# Mutating a nanobody against a HAD family hydrolase

The target is a HAD family hydrolase: MIEAVMFDLDETLIDRRAALKAFLPDQFERFRDQLQGVTLQAFEATFLALEKEGLVDKQKLYPRLAADLDMDSHCGARLLSDFQTHYPHFAKLSIGALETLVALRVRGLKTAIISNGHTEVQSAKIEITGLRNNVDLVVISEDVGLRKPDPRIFQLTAERLGVTPARCIFVGDNPEADVIGAQASGMTGIFYNAGTSWPDALPFPKYSIETLVEVLSLIEALA

The starting binder is a 126-residue nanobody (VHH): QVQLVESGGGLVQAGGSLRLSCAASGRTFSNHPMGWFRQAPGKEREIVGAIDWAFGRTYYADSVRGRVTISRDYAQNTVYLQMNSLKPEDTAVYYCAALAVYIRNGFNDERLYDYWGQGTQVTVSS

In silico complex, binder last:
């Protein structure tokens, strides 16, 4: 019997790609004077190549971005500061995110977010999107000094909710960090397939969904 | 390293007022609940009150309700406990505490608090 459903934040509850698609042109325009000779296309392409689908720390990304675009190091620092302040305001919920969380609460299930990231940025996105009041627990890797796929972050989260990992579902879009990581902790891992390919080198996921609301049907099937 | 440091304790006459401060360092707690606890001689530690960042929500134990106010200075990473109309039974060591993670409910459960200060003595004379 499932007692808790846990989620990744970026590219699961929050549409990170849509947020970046809106943010990068806005940041480029605000820094146009410092980006002389750089097209928007070059700025966006360089950013996306460096970030590796969100796996690269922005504190490392922006100095490298500045260097690759032949900008001075002060501009890289200003871009980083701008990201930390303004990017969270572009956060948008994935389709069905709140309605799924509300339905889980109505069914008496506990909910949590487990996110790899920096506390201030991740907290701001959670606040701005309204997720803070719609989950029981938020665990951010920087806050606890553990990150996915380390099974200890999943186990810590289950413990804080008062449930055993065997009665937990974790939903995420990252095959290794989310799905394999949750399985290693004793949870049911669900691959949220919103456009990310599953690597051939990894075992095929037992559970996959394309919309968040499908979690509700899957819980019924697991009962 | 995360540190919570209480200050503002001391001796005060019954009916008086005192403001305790808790300065946090080593990380920002702006998005996490913080609380005040106390332990009187020979008694178990008990919650005094707690404050949630996002909504300014406060919780106060019945024994102090109406006589205490918790507030935060987010810029200074500091939480305050204003105590008025103090009674001799308020004599205790007062502790500041914080959670490492955001929780929606359960602020009064001391087992959920991850970081604790060393405490500051408050003595209320009759």
């Amino acid at each position: 019997m499932i007692e808790a459903v846990m989620f990744d934040l970026d590219e699961t509850l929050i549409d990170r790609r849509a947020a970046l698609k809106a943010f990068l042109p806005d940041q480029f325009e605000r820094f146009r004077d410092q980006l002389q000779g750089v097209t928007l296309q070059a700025f966006e392409a360089t950013f996306l190549a460096l970030e590796k689908e969100g796996l690269v720390d922005k504190q490392k990304l922006y100095p490298r971005l500045a260097a690759d675009l032949d900008m001075d190091s002060h501009c890289g620092a200003r871009l980083l500061s701008d990201f930390q302040t303004h990017y969270p305001h572009f956060a948008k919920l994935s389709i069905g995110a709140l309605e799924t969380l509300v339905a889980l609460r109505v069914r008496g299930l506990k909910t949590a977010i487990i996110s790899n990231g920096h506390t201030e940025v991740q907290s701001a996105k959670i606040e701005i999107t309204g997720l803070r009041n719609n989950v029981d627990l938020v665990v951010i890797s920087e806050d606890v000094g553990l990150r996915k796929p380390d099974p200890r972050i999943f186990q810590l989260t289950a413990e804080r909710l008062g449930v055993t990992p065997a009665r937990c579902i974790f939903v995420g879009d990252n095959p290794e960090a989310d799905v394999i990581g949750a399985q290693a902790s004793g949870m049911t891992g669900i691959f949220y397939n919103a456009g990310t390919s599953w690597p051939d080198a990894l075992p095929f996921p037992k559970y996959s969904i394309e919309t968040l609301v499908e979690v509700l049907s899957l819980i019924e099937a697991l009962a | 390293q995360v540190q919570l440091v209480e200050s503002g304790g001391g001796l005060v006459q019954a009916g008086g007022s005192l403001r305790l401060s808790c300065a946090a360092s080593g990380r920002t707690f702006s998005n996490h609940p913080m609380g005040w606890f106390r332990q009187a001689p020979g008694k178990e530690r008990e919650i005094v009150g707690a404050i949630d960042w996002a909504f300014g929500r406060t919780y106060y134990a019945d024994s102090v309700r109406g006589r205490v106010t918790i507030s935060r200075d987010y810029a200074q990473n500091t939480v305050y406990l204003q105590m008025n109309s103090l009674k001799p039974e308020d004599t205790a060591v007062y502790y500041c505490a914080a959670l490492a993670v955001y929780i929606r409910n359960g602020f009064n459960d001391e087992r959920l608090y991850d970081y604790w200060g060393q405490g500051t003595q408050v003595t209320v004379s009759s």

The site centers on a target strand, Leu137 to Val139, and the loop leading into it. The surrounding helices carry charged residues, including Arg132, Asp143 and Arg160. Numbering runs sequentially along each chain, without an antibody scheme.

The binder's CDR3 loop lies along the strand, where Val101 packs and Tyr102 and Arg104 make backbone hydrogen bonds, while its Asp114 pairs with target Arg160. In CDR2, Asp52 and Trp53 meet target Arg132. In CDR1, Arg27 and His32 hydrogen-bond to target Asp143, and Asn31 to target Ser123.

Nothing here is measured in a lab: both the structures and the effects of mutations are computed. Each candidate is built from the best design so far, the incumbent, and compared with it.

## Asp114→Ser

Asp114→Ser, in CDR3, is predicted to weaken binding sharply. The aspartate forms a salt bridge with target Arg160, which a short, neutral serine cannot reproduce. The candidate has no reliable modelled placement on the target, suggesting that this charge pair helps anchor the loop.

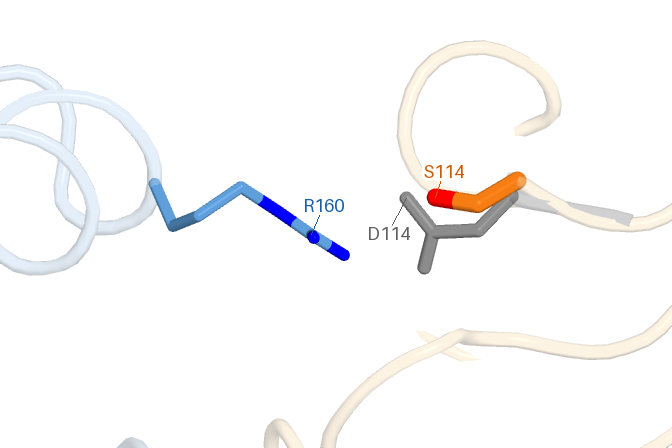
Asp114→Ser laid onto the earlier pose, with the old side chain gray, the new one orange and target Arg160 blue. Throughout, dashed lines are the polar contacts of just the one model drawn; a bond that most other predictions lack is treated as absent in the text.

## Arg104→Leu

The calculation disfavors Arg104→Leu in CDR3. The arginine lies against target Asn133 and Asp136, bonding backbone to backbone with the latter, but also sits near the like charge of target Arg105. Leucine removes that repulsion, yet the pose becomes uncertain. A long, polar side chain may suit this polar patch despite the nearby charge.

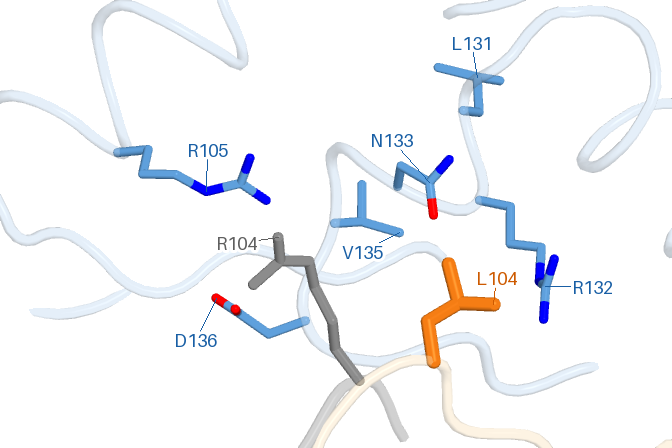
Arg104→Leu among target residues including Arg105, Asn133 and Asp136.

## Asp52→Thr

With Asp52→Thr in CDR2, the candidate ranks lower. Asp52 makes a salt bridge to target Arg132, whereas threonine is uncharged and branched. Losing the charge could explain the drop, as could a change in loop shape, but the complex is too uncertain to tell.

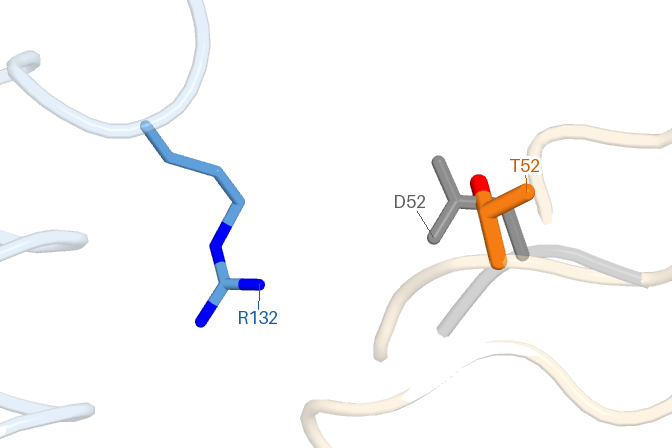
Asp52→Thr beside target Arg132.

## Leu99→Pro

Leu99→Pro is predicted to be damaging. This leucine near the start of CDR3 only grazes target Arg160, so there is little direct contact to lose. Still, the proline candidate finds no dependable pose, perhaps because leucine supports the loop's shape in a way that proline, with its constrained backbone, cannot.

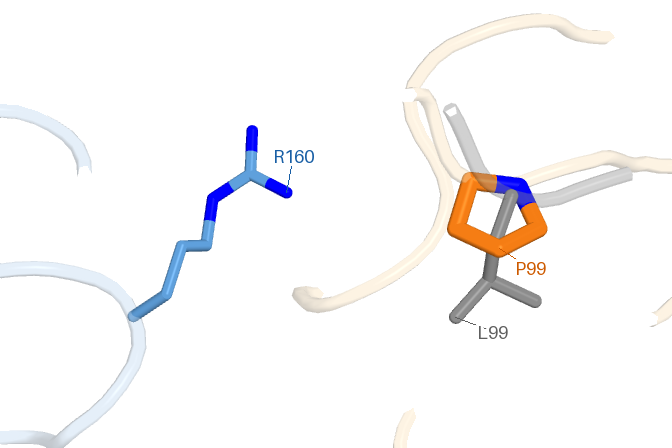
Leu99→Pro shown with target Arg160.

## Asn105→Phe

Asn105→Phe, also in CDR3, ranks worse than the incumbent. The binder's asparagine has no lasting contact with the target, and the phenylalanine version cannot be placed with confidence. The contacts do not explain this result.

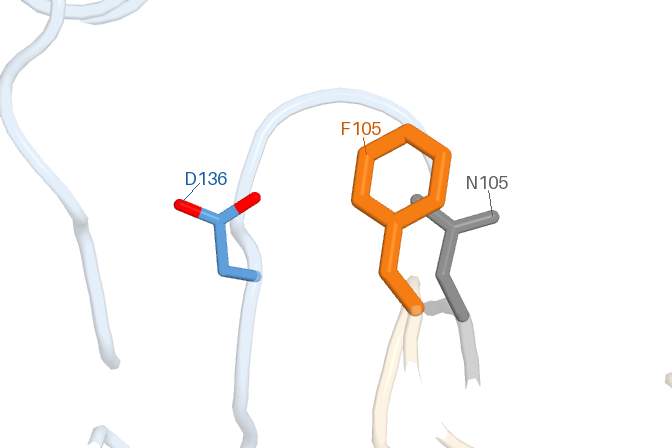
The binder's Asn105→Phe with target Asp136.

## Asp52→Gly

Asp52→Gly is disfavored by the calculation. Glycine removes the side chain that pairs with target Arg132 and adds flexibility to CDR2, and no clear pose emerges. Since threonine also fares worse, aspartate seems to offer something both lack, whether charge or local structural support.

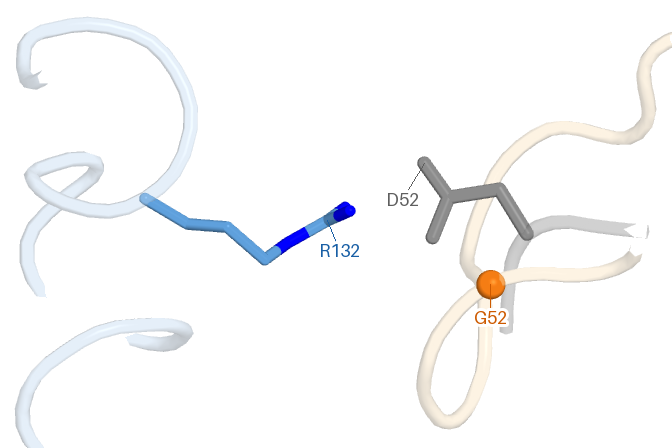
Asp52→Gly next to target Arg132.

## Asn31→Asp

In CDR1, Asn31→Asp ranks far lower, leaving the starting design as the incumbent. Asparagine hydrogen-bonds to target Ser123. Aspartate has nearly the same shape, but its side chain is negative and cannot donate a hydrogen bond. Repulsion from target Glu120 and Glu127 is a plausible cause, though there is no trustworthy pose to check it against.

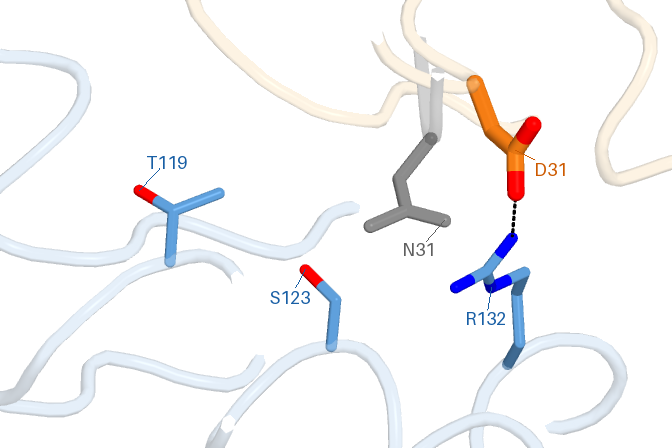
Asn31→Asp with target Thr119, Ser123 and Arg132.

## Val101→Leu

Val101→Leu is predicted to weaken binding. This CDR3 valine nestles against target Leu137 and Val139, whose side chains share a face of the strand. Leucine is also hydrophobic, but it is longer and branches farther from the backbone. The resulting pose is uncertain, which suggests that shape matters here as well as greasiness.

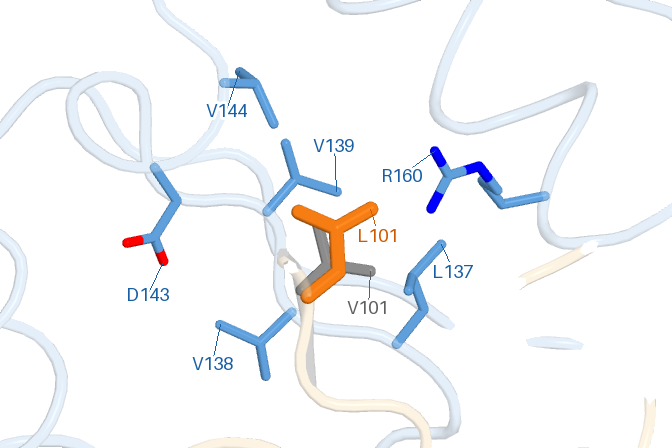
Val101→Leu with target residues including Leu137, Val139 and Val144.

## Asn31→His

Asn31→His is predicted to strengthen binding. Where asparagine hydrogen-bonds to target Ser123, histidine rests against that serine and hydrogen-bonds to target Glu120. Elsewhere, binder Ile103 gains contact with target Leu137. The ring probably suits this acidic helix because it offers a donor with longer reach and no negative charge. This candidate becomes the incumbent.

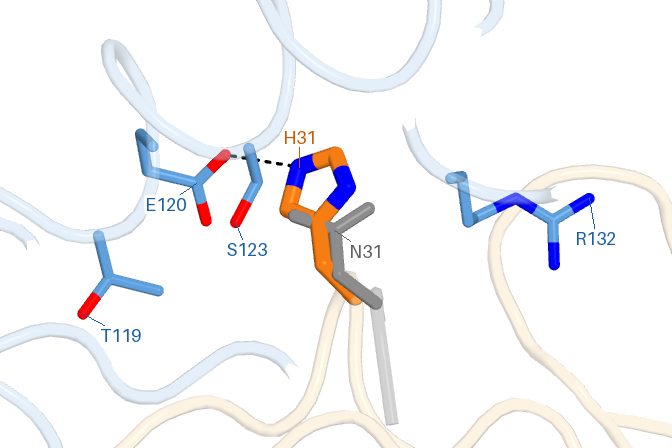
Asn31→His with target Thr119, Glu120, Ser123 and Arg132.

## Val101→Ser

The calculation strongly disfavors Val101→Ser. Small, polar serine has little to replace valine's hydrophobic contact with target Leu137 and Val139, and the binder's position is no longer well defined. Together with the leucine result, this points to a need for a nonpolar side chain of a particular size.

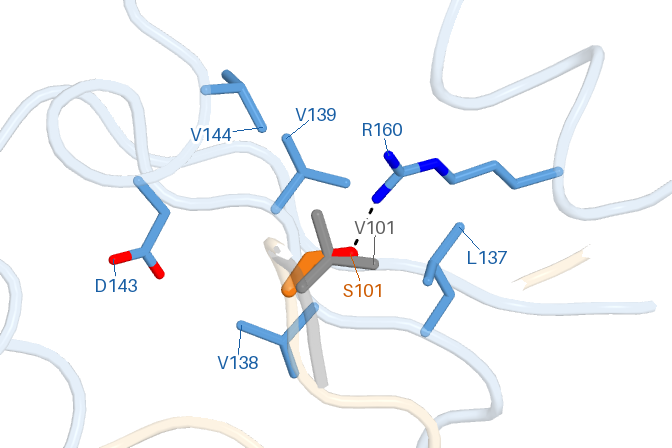
Val101→Ser with the target's Leu137 to Val139 strand and nearby residues.

## Leu112→Ile

Leu112→Ile in CDR3 is predicted to be tolerated, ranking about level with the incumbent. Either side chain merely brushes target Arg160, so moving the branch point presumably matters little. Binder Ile103 loses its contact with target Leu137 at no evident cost. The mutation is not carried forward.

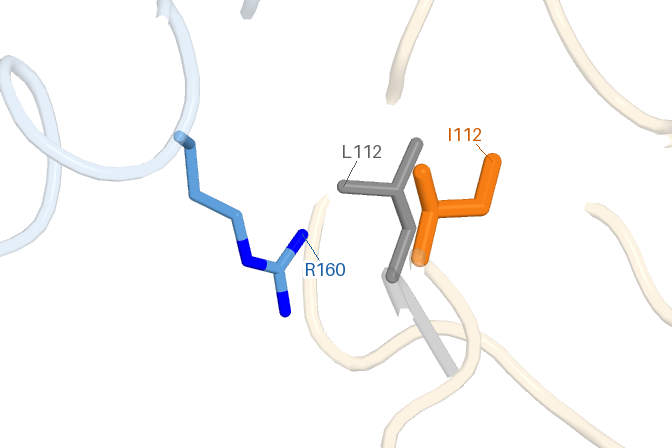
Leu112→Ile beside target Arg160.

## Phe55→Leu

Phe55→Leu, in CDR2, ranks higher and joins His31 in the incumbent. Phenylalanine hardly reaches target Glu127, while the smaller leucine settles against target Arg132 and Asn133, possibly fitting their carbon atoms better than a rigid ring can.

Other contacts shift too, so the gain may not be purely local. Binder His31 adds a hydrogen bond to target Glu127, while binder Ile103 loses target Leu137 and binder Asp52 loses its salt bridge to target Arg132. That bridge appears dispensable here, so it may not fully explain the earlier Asp52 results.

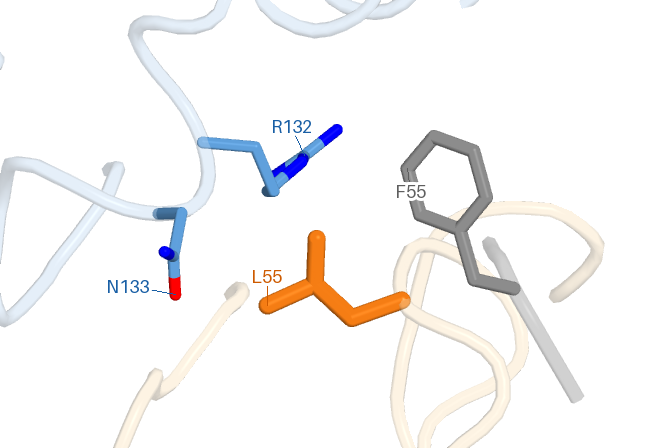
Phe55→Leu with target Arg132 and Asn133, the old binder laid onto the new pose.

## Val101→Asp

Val101→Asp is predicted to be severely damaging. It puts a charge where valine meets target Leu137 and Val139, and no convincing complex results. Stripping water from a carboxylate to set it against nonpolar side chains is costly, a likely reason that aspartate, like polar serine, fares so poorly.

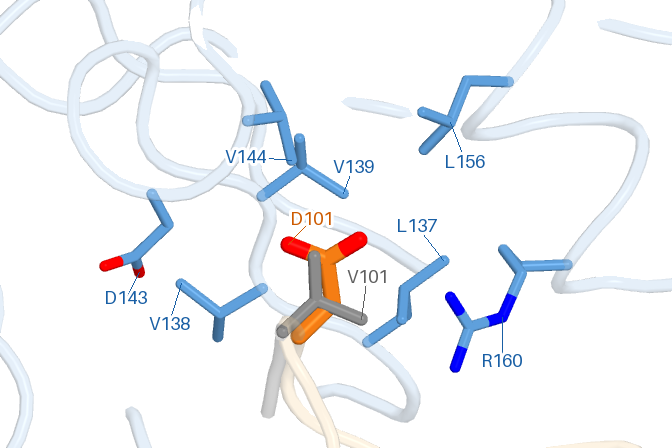
Val101→Asp laid onto the earlier pose, with target residues including Leu137, Val139, Asp143 and Arg160.

## Leu99→Tyr

The Leu99→Tyr candidate ranks lower and is set aside. Neither the incumbent's leucine nor the tyrosine keeps steady contact with the target, and binder Ile103 even regains target Leu137. The contacts leave the drop unexplained, although the tyrosine and proline results both fit a structural role for leucine within the binder.

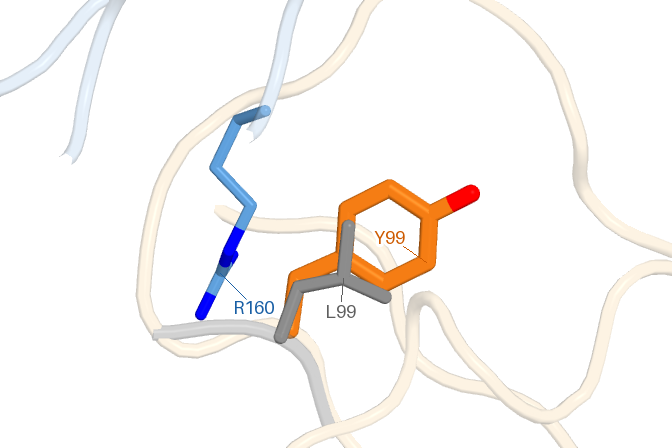
Leu99→Tyr shown with target Arg160.

## Asp114→Thr

Asp114→Thr ranks far worse than the incumbent. Threonine cannot keep the salt bridge to target Arg160, and the modelled placement becomes unreliable. Serine and threonine both offer a hydroxyl and both suffer large drops, so the negative charge is probably what counts.

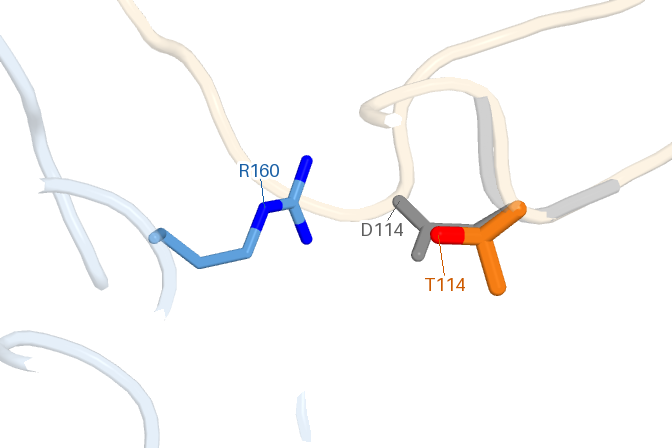
Asp114→Thr laid onto the earlier pose, beside target Arg160.

## Tyr102→Trp

Tyr102→Trp, in CDR3, is favored by the calculation and is kept. Tryptophan preserves tyrosine's packing against target Arg132 and Val138, along with the backbone hydrogen bond to Val138. Its larger ring system also reaches target Val135 and Leu137, plausibly covering more nonpolar surface.

Around it, binder His32 packs against target Asp143, binder Ile103 returns to target Leu137, and binder Arg104 hydrogen-bonds to the backbone of target Arg132. In exchange, binder His31 gives up target Glu127 and binder Leu55 gives up target Asn133.

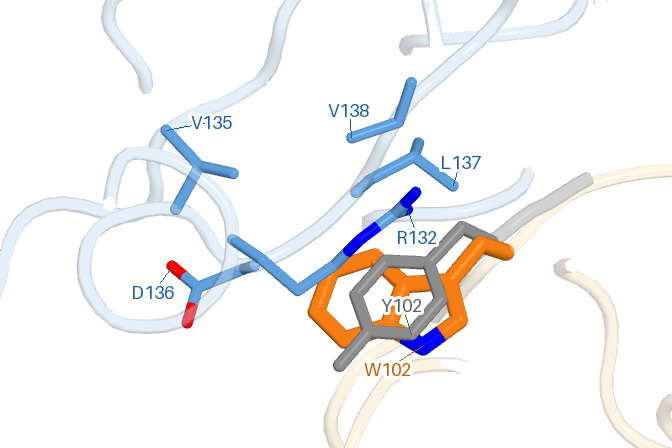
Tyr102→Trp with target Arg132, Val135, Asp136, Leu137 and Val138.

## Asn31→His/Phe55→Leu/Tyr102→Trp

The best design overall carries Asn31→His/Phe55→Leu/Tyr102→Trp, one mutation in each CDR. It ranks far better than the start, and its interface is predicted with confidence.

Its sequence is: QVQLVESGGGLVQAGGSLRLSCAASGRTFSHHPMGWFRQAPGKEREIVGAIDWALGRTYYADSVRGRVTISRDYAQNTVYLQMNSLKPEDTAVYYCAALAVWIRNGFNDERLYDYWGQGTQVTVSS

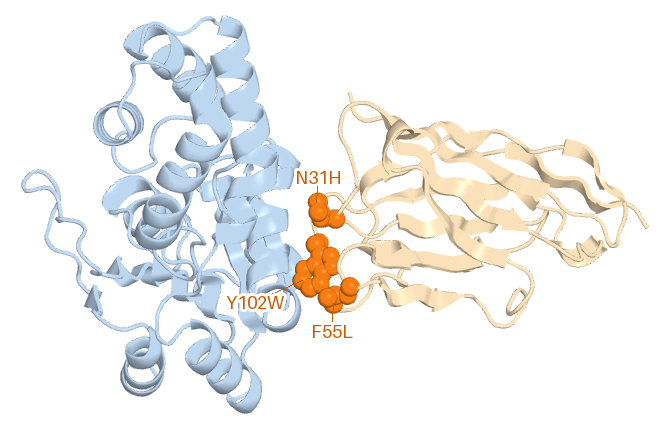
The final complex, with the target pale blue, the binder pale orange and the mutated side chains as orange spheres.

## What this target wants from a binder

The predictions favor a CDR3 that hydrogen-bonds to the target backbone at Asp136 and Val138 and covers the neighboring nonpolar side chains. Binder position 101 does best with compact, hydrophobic valine, and position 102 with a broad tryptophan ring. Flanking them, the calculation prefers arginine to leucine at 104 and strongly favors aspartate at 114, opposite target Arg160.

In the other loops, the predictions favor histidine at binder position 31, hydrogen-bonded to target Glu120, and leucine at 55, against target Arg132. Binder Arg27 and His32 engage target Asp143, although no candidate tests them.

The changes most disfavored are a polar or charged residue at binder position 101, a neutral one at 114 and a negative one at 31. The predictions also argue against lengthening Val101 to leucine, and for keeping binder Asp52, Leu99 and Asn105. None of those last three makes a steady target contact in the final model, yet every replacement tried ranks lower.